# A nanobody against an HTH cro/C1-type domain-containing protein

Target, an HTH cro/C1-type domain-containing protein from Gammaproteobacteria: MELKIKSVQQLGQLSRAVRKSQGLDQTTAAIFSGSAKNFVSQFENGKSSVEIGRVFDLLENLGVELSVNVSVPIDPENKEKLLKSLDKLGFDV

Starting nanobody (both chains numbered sequentially): QVQLQESGGGLVQAGGSLRLSCAASGSTFGIILMGWYRQAPGKEREQVAGILDTGRIRYADSVKGRFTISRDNDTVYLQMNSLKPEDTAVYYCAALKRPDSNGFIKGAYWGQGTQVTVSS

Here is the predicted structure of the unmutated complex.
């Protein structure tokens, strides 16, 4: 399913809900993602200064895929700049 | 249900090598990560190495360059070279599975563990 996320707090709450639905306690989820239990607890409680690399590892294990919706400039020159940059970075645009 | 069977543990002198194997059986569809975890007496269980279904591999810093994880279908291997006494622990095979459409919610499976003892 697709959900819109507007904050670290919402992402942490989503992560907790998905983890619980899979029958995983915080300690087990941390061990599988190579992090400490304290990291999982802090992230789930909405700590904004968490390391994003650890968040990605945890979410990858939970099957939470992150996608972004990017507003494209209306101006044709700026639109082409963005699309060329994304193509150079390996995105399928 | 997923069953995990480990083999290859034992006693080895420092500097030696061991190869651990773990075969997964049962309902193995949806396993997204298999790996090796270890627990020394009085310590918390830690990830040693993991391999995802995408092929991405993670290692603990303490084993990088000495240990190699690999996977062949539902069997995962850990080649342990240049073993040190601090590698002494019970090594657990583990698998992480996403819930399927039948509503199973248990996502983590553990083997019974195999003892690795590295003498000085």
């Amino acid at each position: 399913m697709e959900l819109k996320i507007k904050s670290v707090q919402q992402l942490g709450q989503l992560s907790r809900a998905v983890r619980k639905s899979q029958g995983l306690d915080q300690t087990t989820a941390a061990i599988f993602s190579g992090s400490a239990k304290n990291f999982v607890s802090q992230f789930e409680n909405g700590k904004s200064s968490v390391e994003i690399g650890r968040v990605f590892d945890l979410l990858e294990n939970l099957g939470v895929e992150l996608s972004v919706n990017v507003s494209v400039p209306i101006d044709p020159e700026n639109k082409e700049k963005l699309l060329k940059s994304l193509d150079k970075l390996g995105f399928d645009v | 249900q997923v069953q995990l069977q480990e083999s290859g543990g034992g006693l080895v002198q420092a500097g030696g090598s061991l190869r651990l194997s773990c075969a997964a059986s049962g309902s193995t569809f949806g396993i997204i990560l298999m790996g090796w975890y270890r627990q020394a007496p009085g310590k918390e269980r830690e990830q040693v190495a993991g391999i995802l279904d995408t092929g991405r591999i993670r290692y603990a810093d303490s084993v990088k360059g000495r240990f190699t994880i690999s996977r062949d279908n539902d069997t995962v291997y850990l080649q342990m070279n240049s073993l040190k006494p601090e590698d002494t622990a019970v090594y657990y095979c583990a698998a992480l599975k996403r819930p399927d459409s039948n509503g199973f919610i248990k996502g983590a499976y553990w083997g019974q563990g195999t003892q690795v003892t590295v003498s000085s």

All structures and binding outcomes described here were computed, and none was measured.

## 1. A94H

The first mutant replaced A94 in the binder's CDR3, which lay against the target's F32. The swap was predicted to diminish binding. No reliable bound structure emerged, perhaps because an imidazole ring needs more room than the methyl group had occupied. The starting design remained the reference, the best design so far.

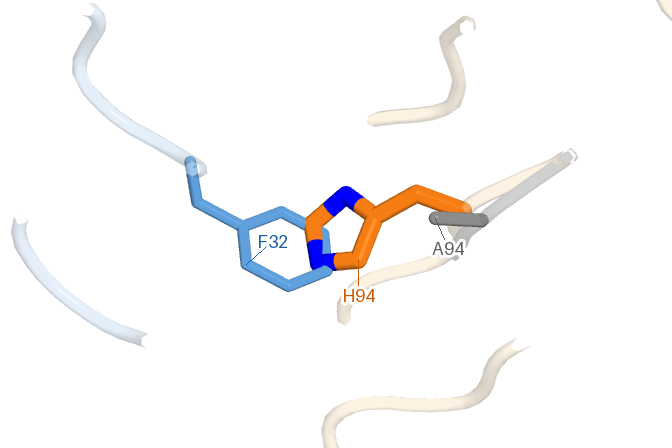
A94H laid onto the reference pose beside F32, with the old side chain gray, the new one orange and the target blue. In every panel, a dashed line is a polar contact in that particular model; some don't hold up in repeat predictions, and the text doesn't count them.

## 2. D53S/I105H/K106L

In CDR2, D53 had no persistent contact; in CDR3, I105 touched the target's S21 and K106 grazed its Q22. The modelled interface improved, and this mutant became the reference.

S53 remained free, while H105 met target Q22 and G23. L106 rested against target Q22 and L24 and formed a main-chain hydrogen bond with Q22. The binder's I32, L96 and P99 lost contacts with N61, L24 and Q22, respectively. A leucine plausibly suits nonpolar L24 better than a lysine does, but no swap was tested alone.

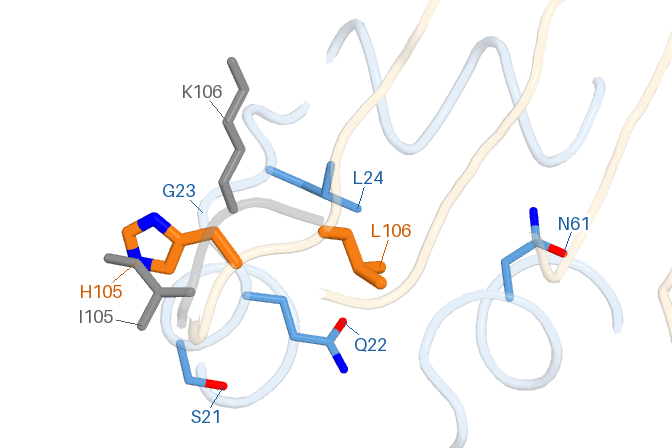
I105H and K106L with target S21, Q22, G23, L24 and N61.

## 3. R58P

R58 of CDR2 formed salt bridges with the target's D57 and E60, lay along D57, and hydrogen-bonded to N61 and the D57 backbone. Proline was strongly disfavored by the calculation. The complex could not be modelled with confidence, probably because proline offers neither the charge nor the hydrogen-bond donors of arginine.

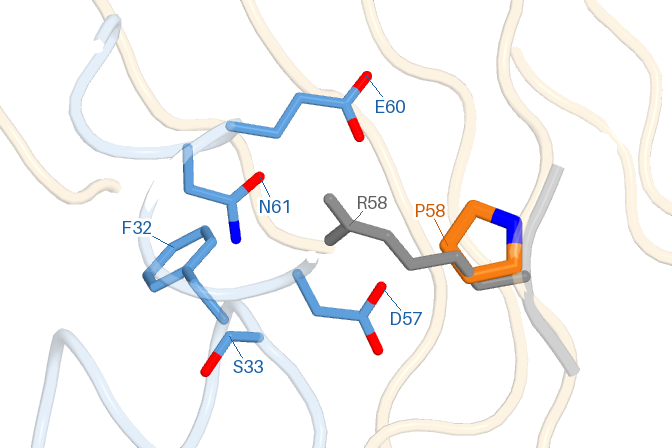
R58P with target F32, S33, D57, E60 and N61.

## 4. A108L

Another CDR3 alanine, A108, also bordered the target's F32. Leucine here was predicted to impair binding severely. The mutant had no dependable docking position, suggesting that the larger side chain crowded the aromatic ring.

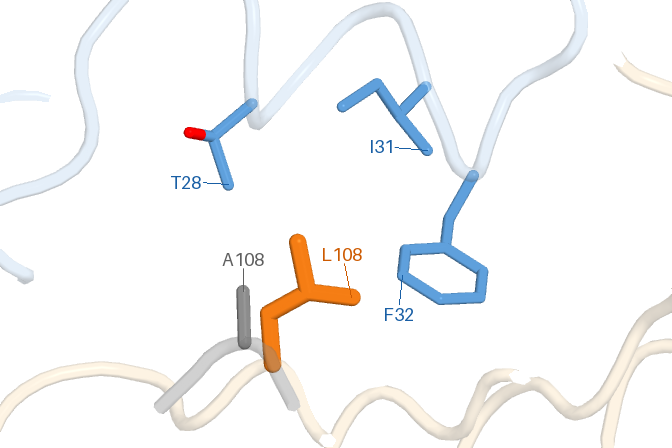
A108L with target T28, I31 and F32.

## 5. F104H

F104 in CDR3 only brushed the target's S21 and Q22. With histidine in its place, the mutant came out behind in the prediction. H104 made no lasting contact, although binder I32 regained target N61. Such small changes hardly explain the result; phenylalanine may help shape the loop.

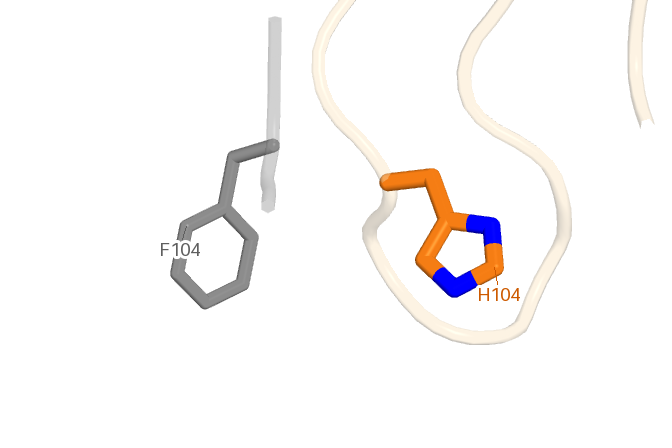
F104H, with the earlier binder laid onto the new pose and no target residue close enough to draw.

## 6. L33I

In CDR1, L33 sat against the target's F32. Exchanging it for its isomer was predicted to boost binding, and the swap was carried forward. I33 touched the same residue, so the contacts reveal no cause. Branching nearer the backbone may give a closer fit to the ring.

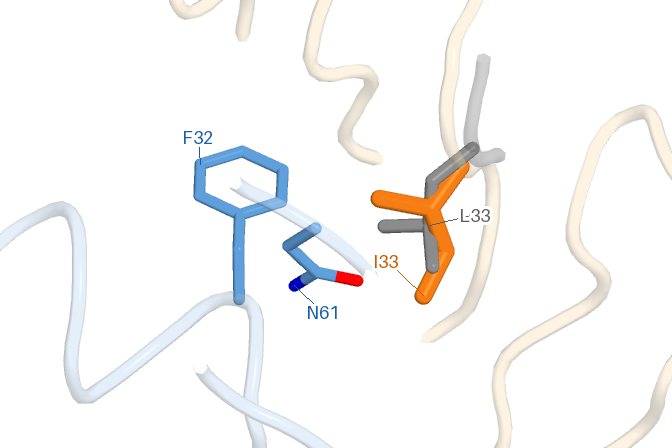
L33I with target F32 and N61.

## 7. A94V

This mutant gave valine to position 94, where alanine adjoined the target's F32. The modelled interface deteriorated sharply. As with histidine, no trustworthy complex was obtained, which suggests that even a modest, nonpolar enlargement is hard to accommodate.

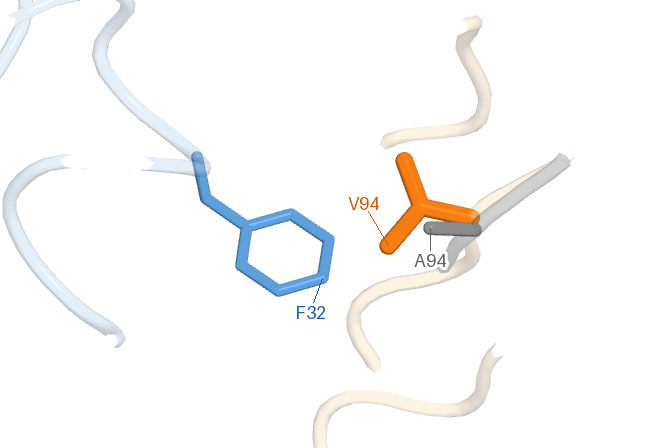
A94V laid onto the reference pose beside target F32.

## 8. G103P

G103 in CDR3 had no regular contact with the target. Proline was favored by the calculation, making this mutant the new reference. P103 stayed clear of the target too, but binder R98 gained a hydrogen bond to target Q22, and binder R56 settled against target E60. Proline restricts backbone motion and may have steadied the loop in a useful shape.

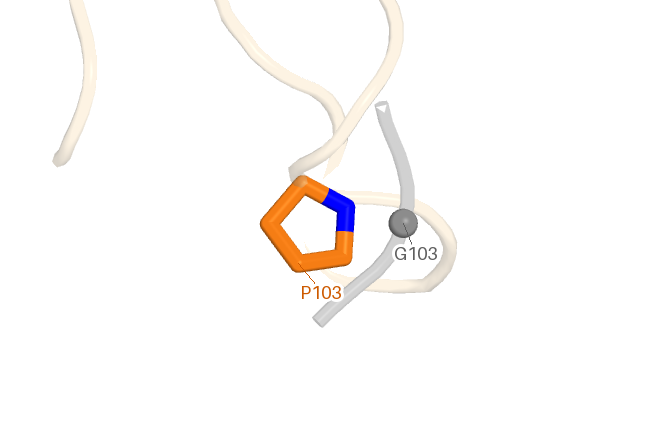
G103P, with no target residue close enough to draw.

## 9. L52E/R58S/L96F

In CDR2, L52 touched the target's E60, and R58 held its polar network, which by now included the target's F32 backbone. L96 in CDR3 leaned on F32. Together the swaps were predicted to diminish binding greatly.

No convincing bound arrangement was found. Glutamate could repel E60, serine cannot form the salt bridges, and phenylalanine might crowd F32, but their separate effects are unknown.

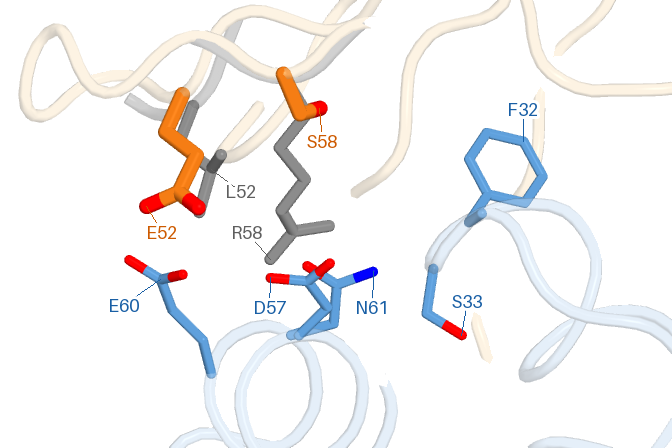
R58S and L52E laid onto the reference pose, with target F32, S33, D57, E60 and N61.

## 10. L96I

Here the binder's L96, a neighbor of target F32, was changed alone. Isoleucine came out far behind in the prediction, and the binder's placement became uncertain. Since the isomers are similar in size and hydrophobicity, shape was the likely cause. The exchange favored at position 33 did not transfer to this side of F32.

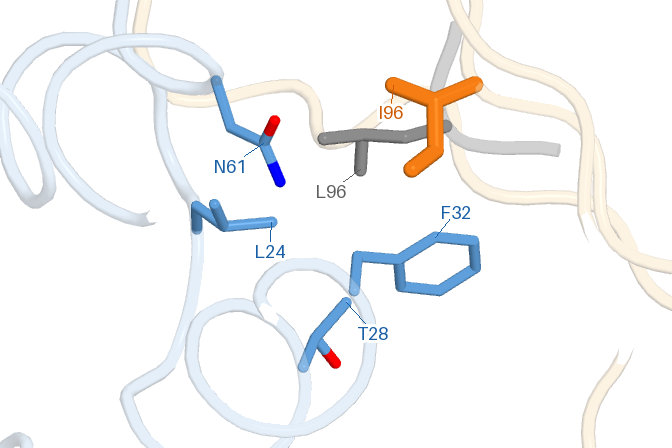
L96I laid onto the reference pose, with target L24, T28, F32 and N61.

## 11. A94P

Proline was next to replace the binder's A94 beside target F32. The swap was predicted to impair binding markedly.

P94 still touched F32, but its surroundings rearranged. Binder I33 lost F32, Q47 lost its hydrogen bond to the F32 backbone, and I32 lost N61. Instead, binder M34 met F32, R45 met I31, and S53 bonded to the E60 backbone. The binder seems to have shifted into a poorer fit, again consistent with little spare room at position 94.

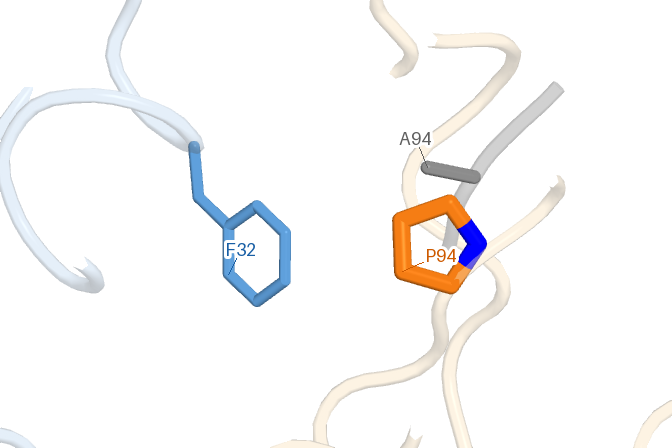
A94P beside target F32.

## 12. L96N

The binder's L96, in contact with target F32, was swapped for asparagine. The calculation disfavored this heavily and gave no reliable complex. Asparagine branches at the same atom as leucine, but its polar amide is a poor partner for a phenyl ring. Taken with L96I, this suggested that both shape and hydrophobicity matter.

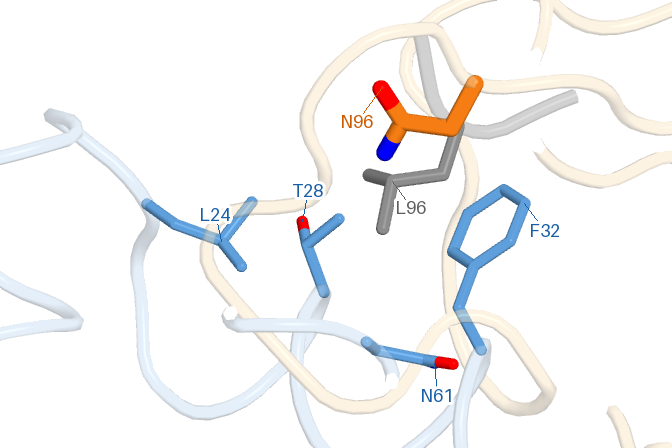
L96N laid onto the reference pose, with target L24, T28, F32 and N61.

## 13. A108I

Isoleucine took the place of the binder's A108, next to target F32. The modelled interface deteriorated substantially. I108 kept F32 and also reached target T28, while binder R56 no longer lay against E60. As with leucine, added bulk probably disturbed the fit, and the extra contact did not compensate.

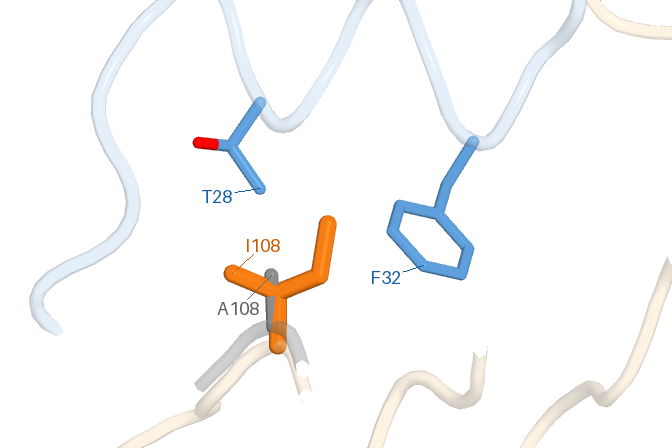
A108I with target T28 and F32.

## 14. H105R

H105 in CDR3 touched the target's Q22 and G23. Arginine left predicted binding essentially unchanged, and the reference kept histidine. R105 retained Q22 but not G23, and binder L96 picked up target N61. This position appears to tolerate different polar side chains.

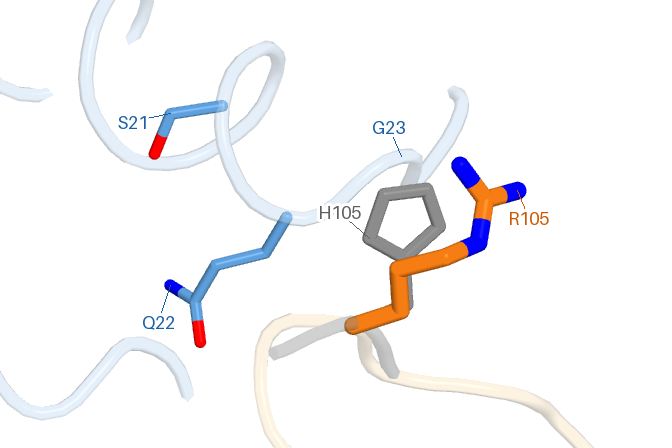
H105R with target S21, Q22 and G23.

## 15. R58T

Threonine replaced the binder's R58, the partner of target F32, D57, E60 and N61. This mutant fell far behind in the prediction. T58 had no sustained contact, and framework residue Q47 lost a hydrogen bond to the target's G34 backbone. A short, neutral side chain presumably could not span the gap or pair with the acids.

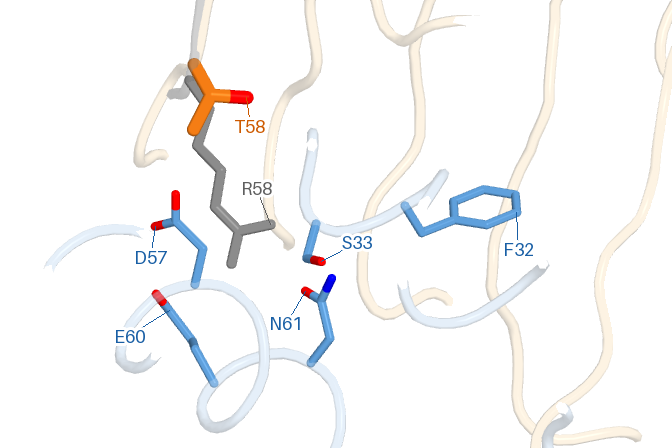
R58T with target F32, S33, D57, E60 and N61.

## 16. R58Y

The same arginine, with its salt bridges and hydrogen bonds, was exchanged for tyrosine. A large loss of binding was predicted, and no well-defined complex emerged. Tyrosine has length and a hydroxyl group but no positive charge. Every replacement at 58 thus pointed to a need for arginine's charged, multiply bonding tip.

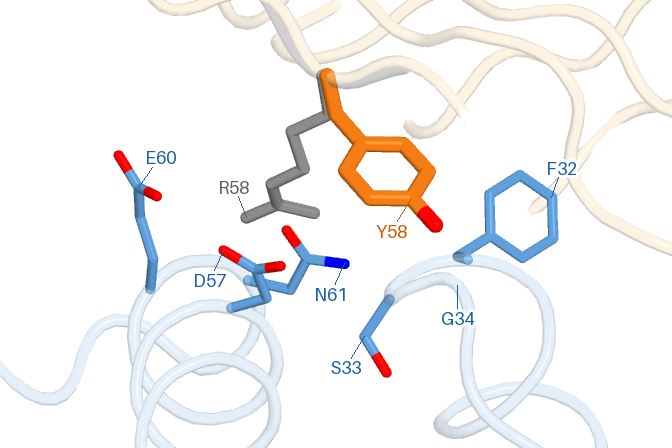
R58Y laid onto the reference pose, with target F32, S33, G34, D57, E60 and N61.

## 17. T54R/R56F/F104Y

In CDR2, T54 skimmed the target's E60, and R56 formed salt bridges with D57 and E60. F104 in CDR3 lay at the fringe of target S21 and Q22. The combination was disfavored by the calculation.

R54 formed a salt bridge with E60, F56 lost steady contact, and Y104 stayed marginal; binder L96 gained target N61. The new arginine may not have made up for one that reached both acids, though the swaps cannot be judged individually.

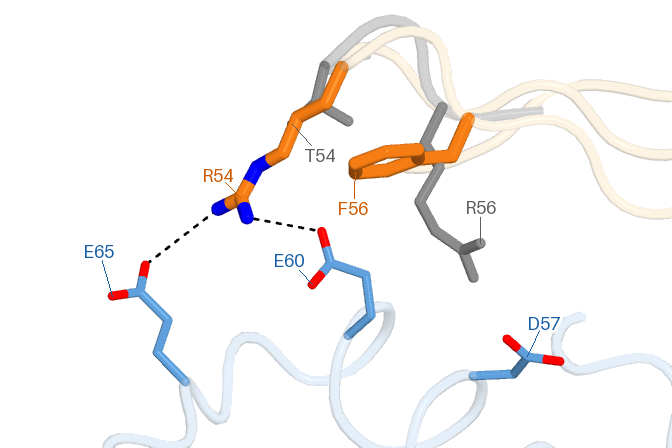
R56F and T54R with target D57, E60 and E65.

## 18. A95L

A95 in CDR3 made only glancing contact with the target's F32. With leucine, the mutant came out level in the prediction and was not carried forward. L95 was equally peripheral, so this side chain, unlike its neighbors at 94 and 96, probably points away from the ring.

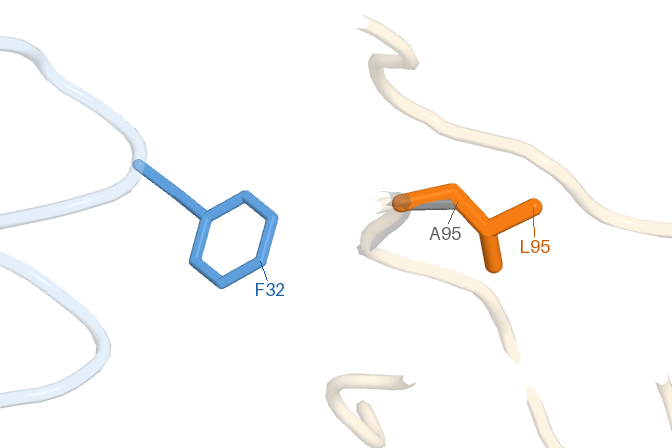
A95L near target F32.

## What the target wants

The best design was mutant 8, carrying L33I/D53S/G103P/I105H/K106L. It had a confidently modelled interface and was predicted to bind far better than the starting nanobody.

Final sequence: QVQLQESGGGLVQAGGSLRLSCAASGSTFGIIIMGWYRQAPGKEREQVAGILSTGRIRYADSVKGRFTISRDNDTVYLQMNSLKPEDTAVYYCAALKRPDSNPFHLGAYWGQGTQVTVSS

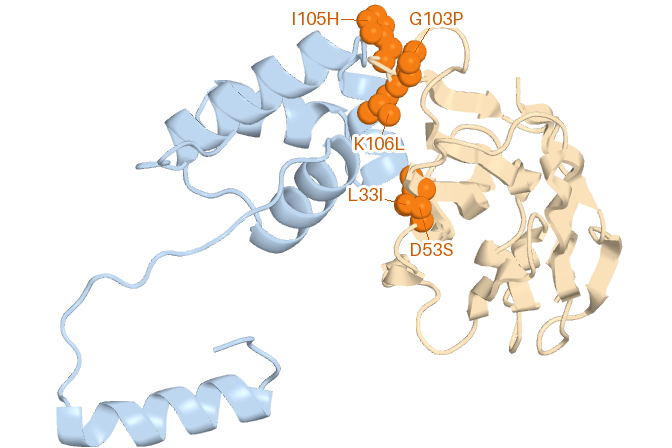
The final complex, with the target pale blue, the binder pale orange and the changed side chains as orange spheres.

The predictions favored a close, nonpolar enclosure for the target's helical F32, built from binder I33, A94, L96 and A108 and the untested framework aromatics Y37 and W110, which also covered target I31. Isoleucine was preferred to leucine at 33, leucine to isoleucine or asparagine at 96, and alanine to everything tried at 94 and 108.

Opposite the target's D57 and E60, the calculations favored positive charge, above all R58, which also hydrogen-bonded to N61 and the target backbone. R56 appeared worth keeping, although it was changed only in combination.

Along target Q22 to L24, the favored CDR3 carried H105 and L106, with R98 bonding to Q22 and with P103 and F104 possibly supporting the loop. Positions 95 and 105 showed some tolerance. The changes to avoid, by these predictions, were enlarging 94 or 108, altering the shape or polarity of 96, and removing the arginine at 58.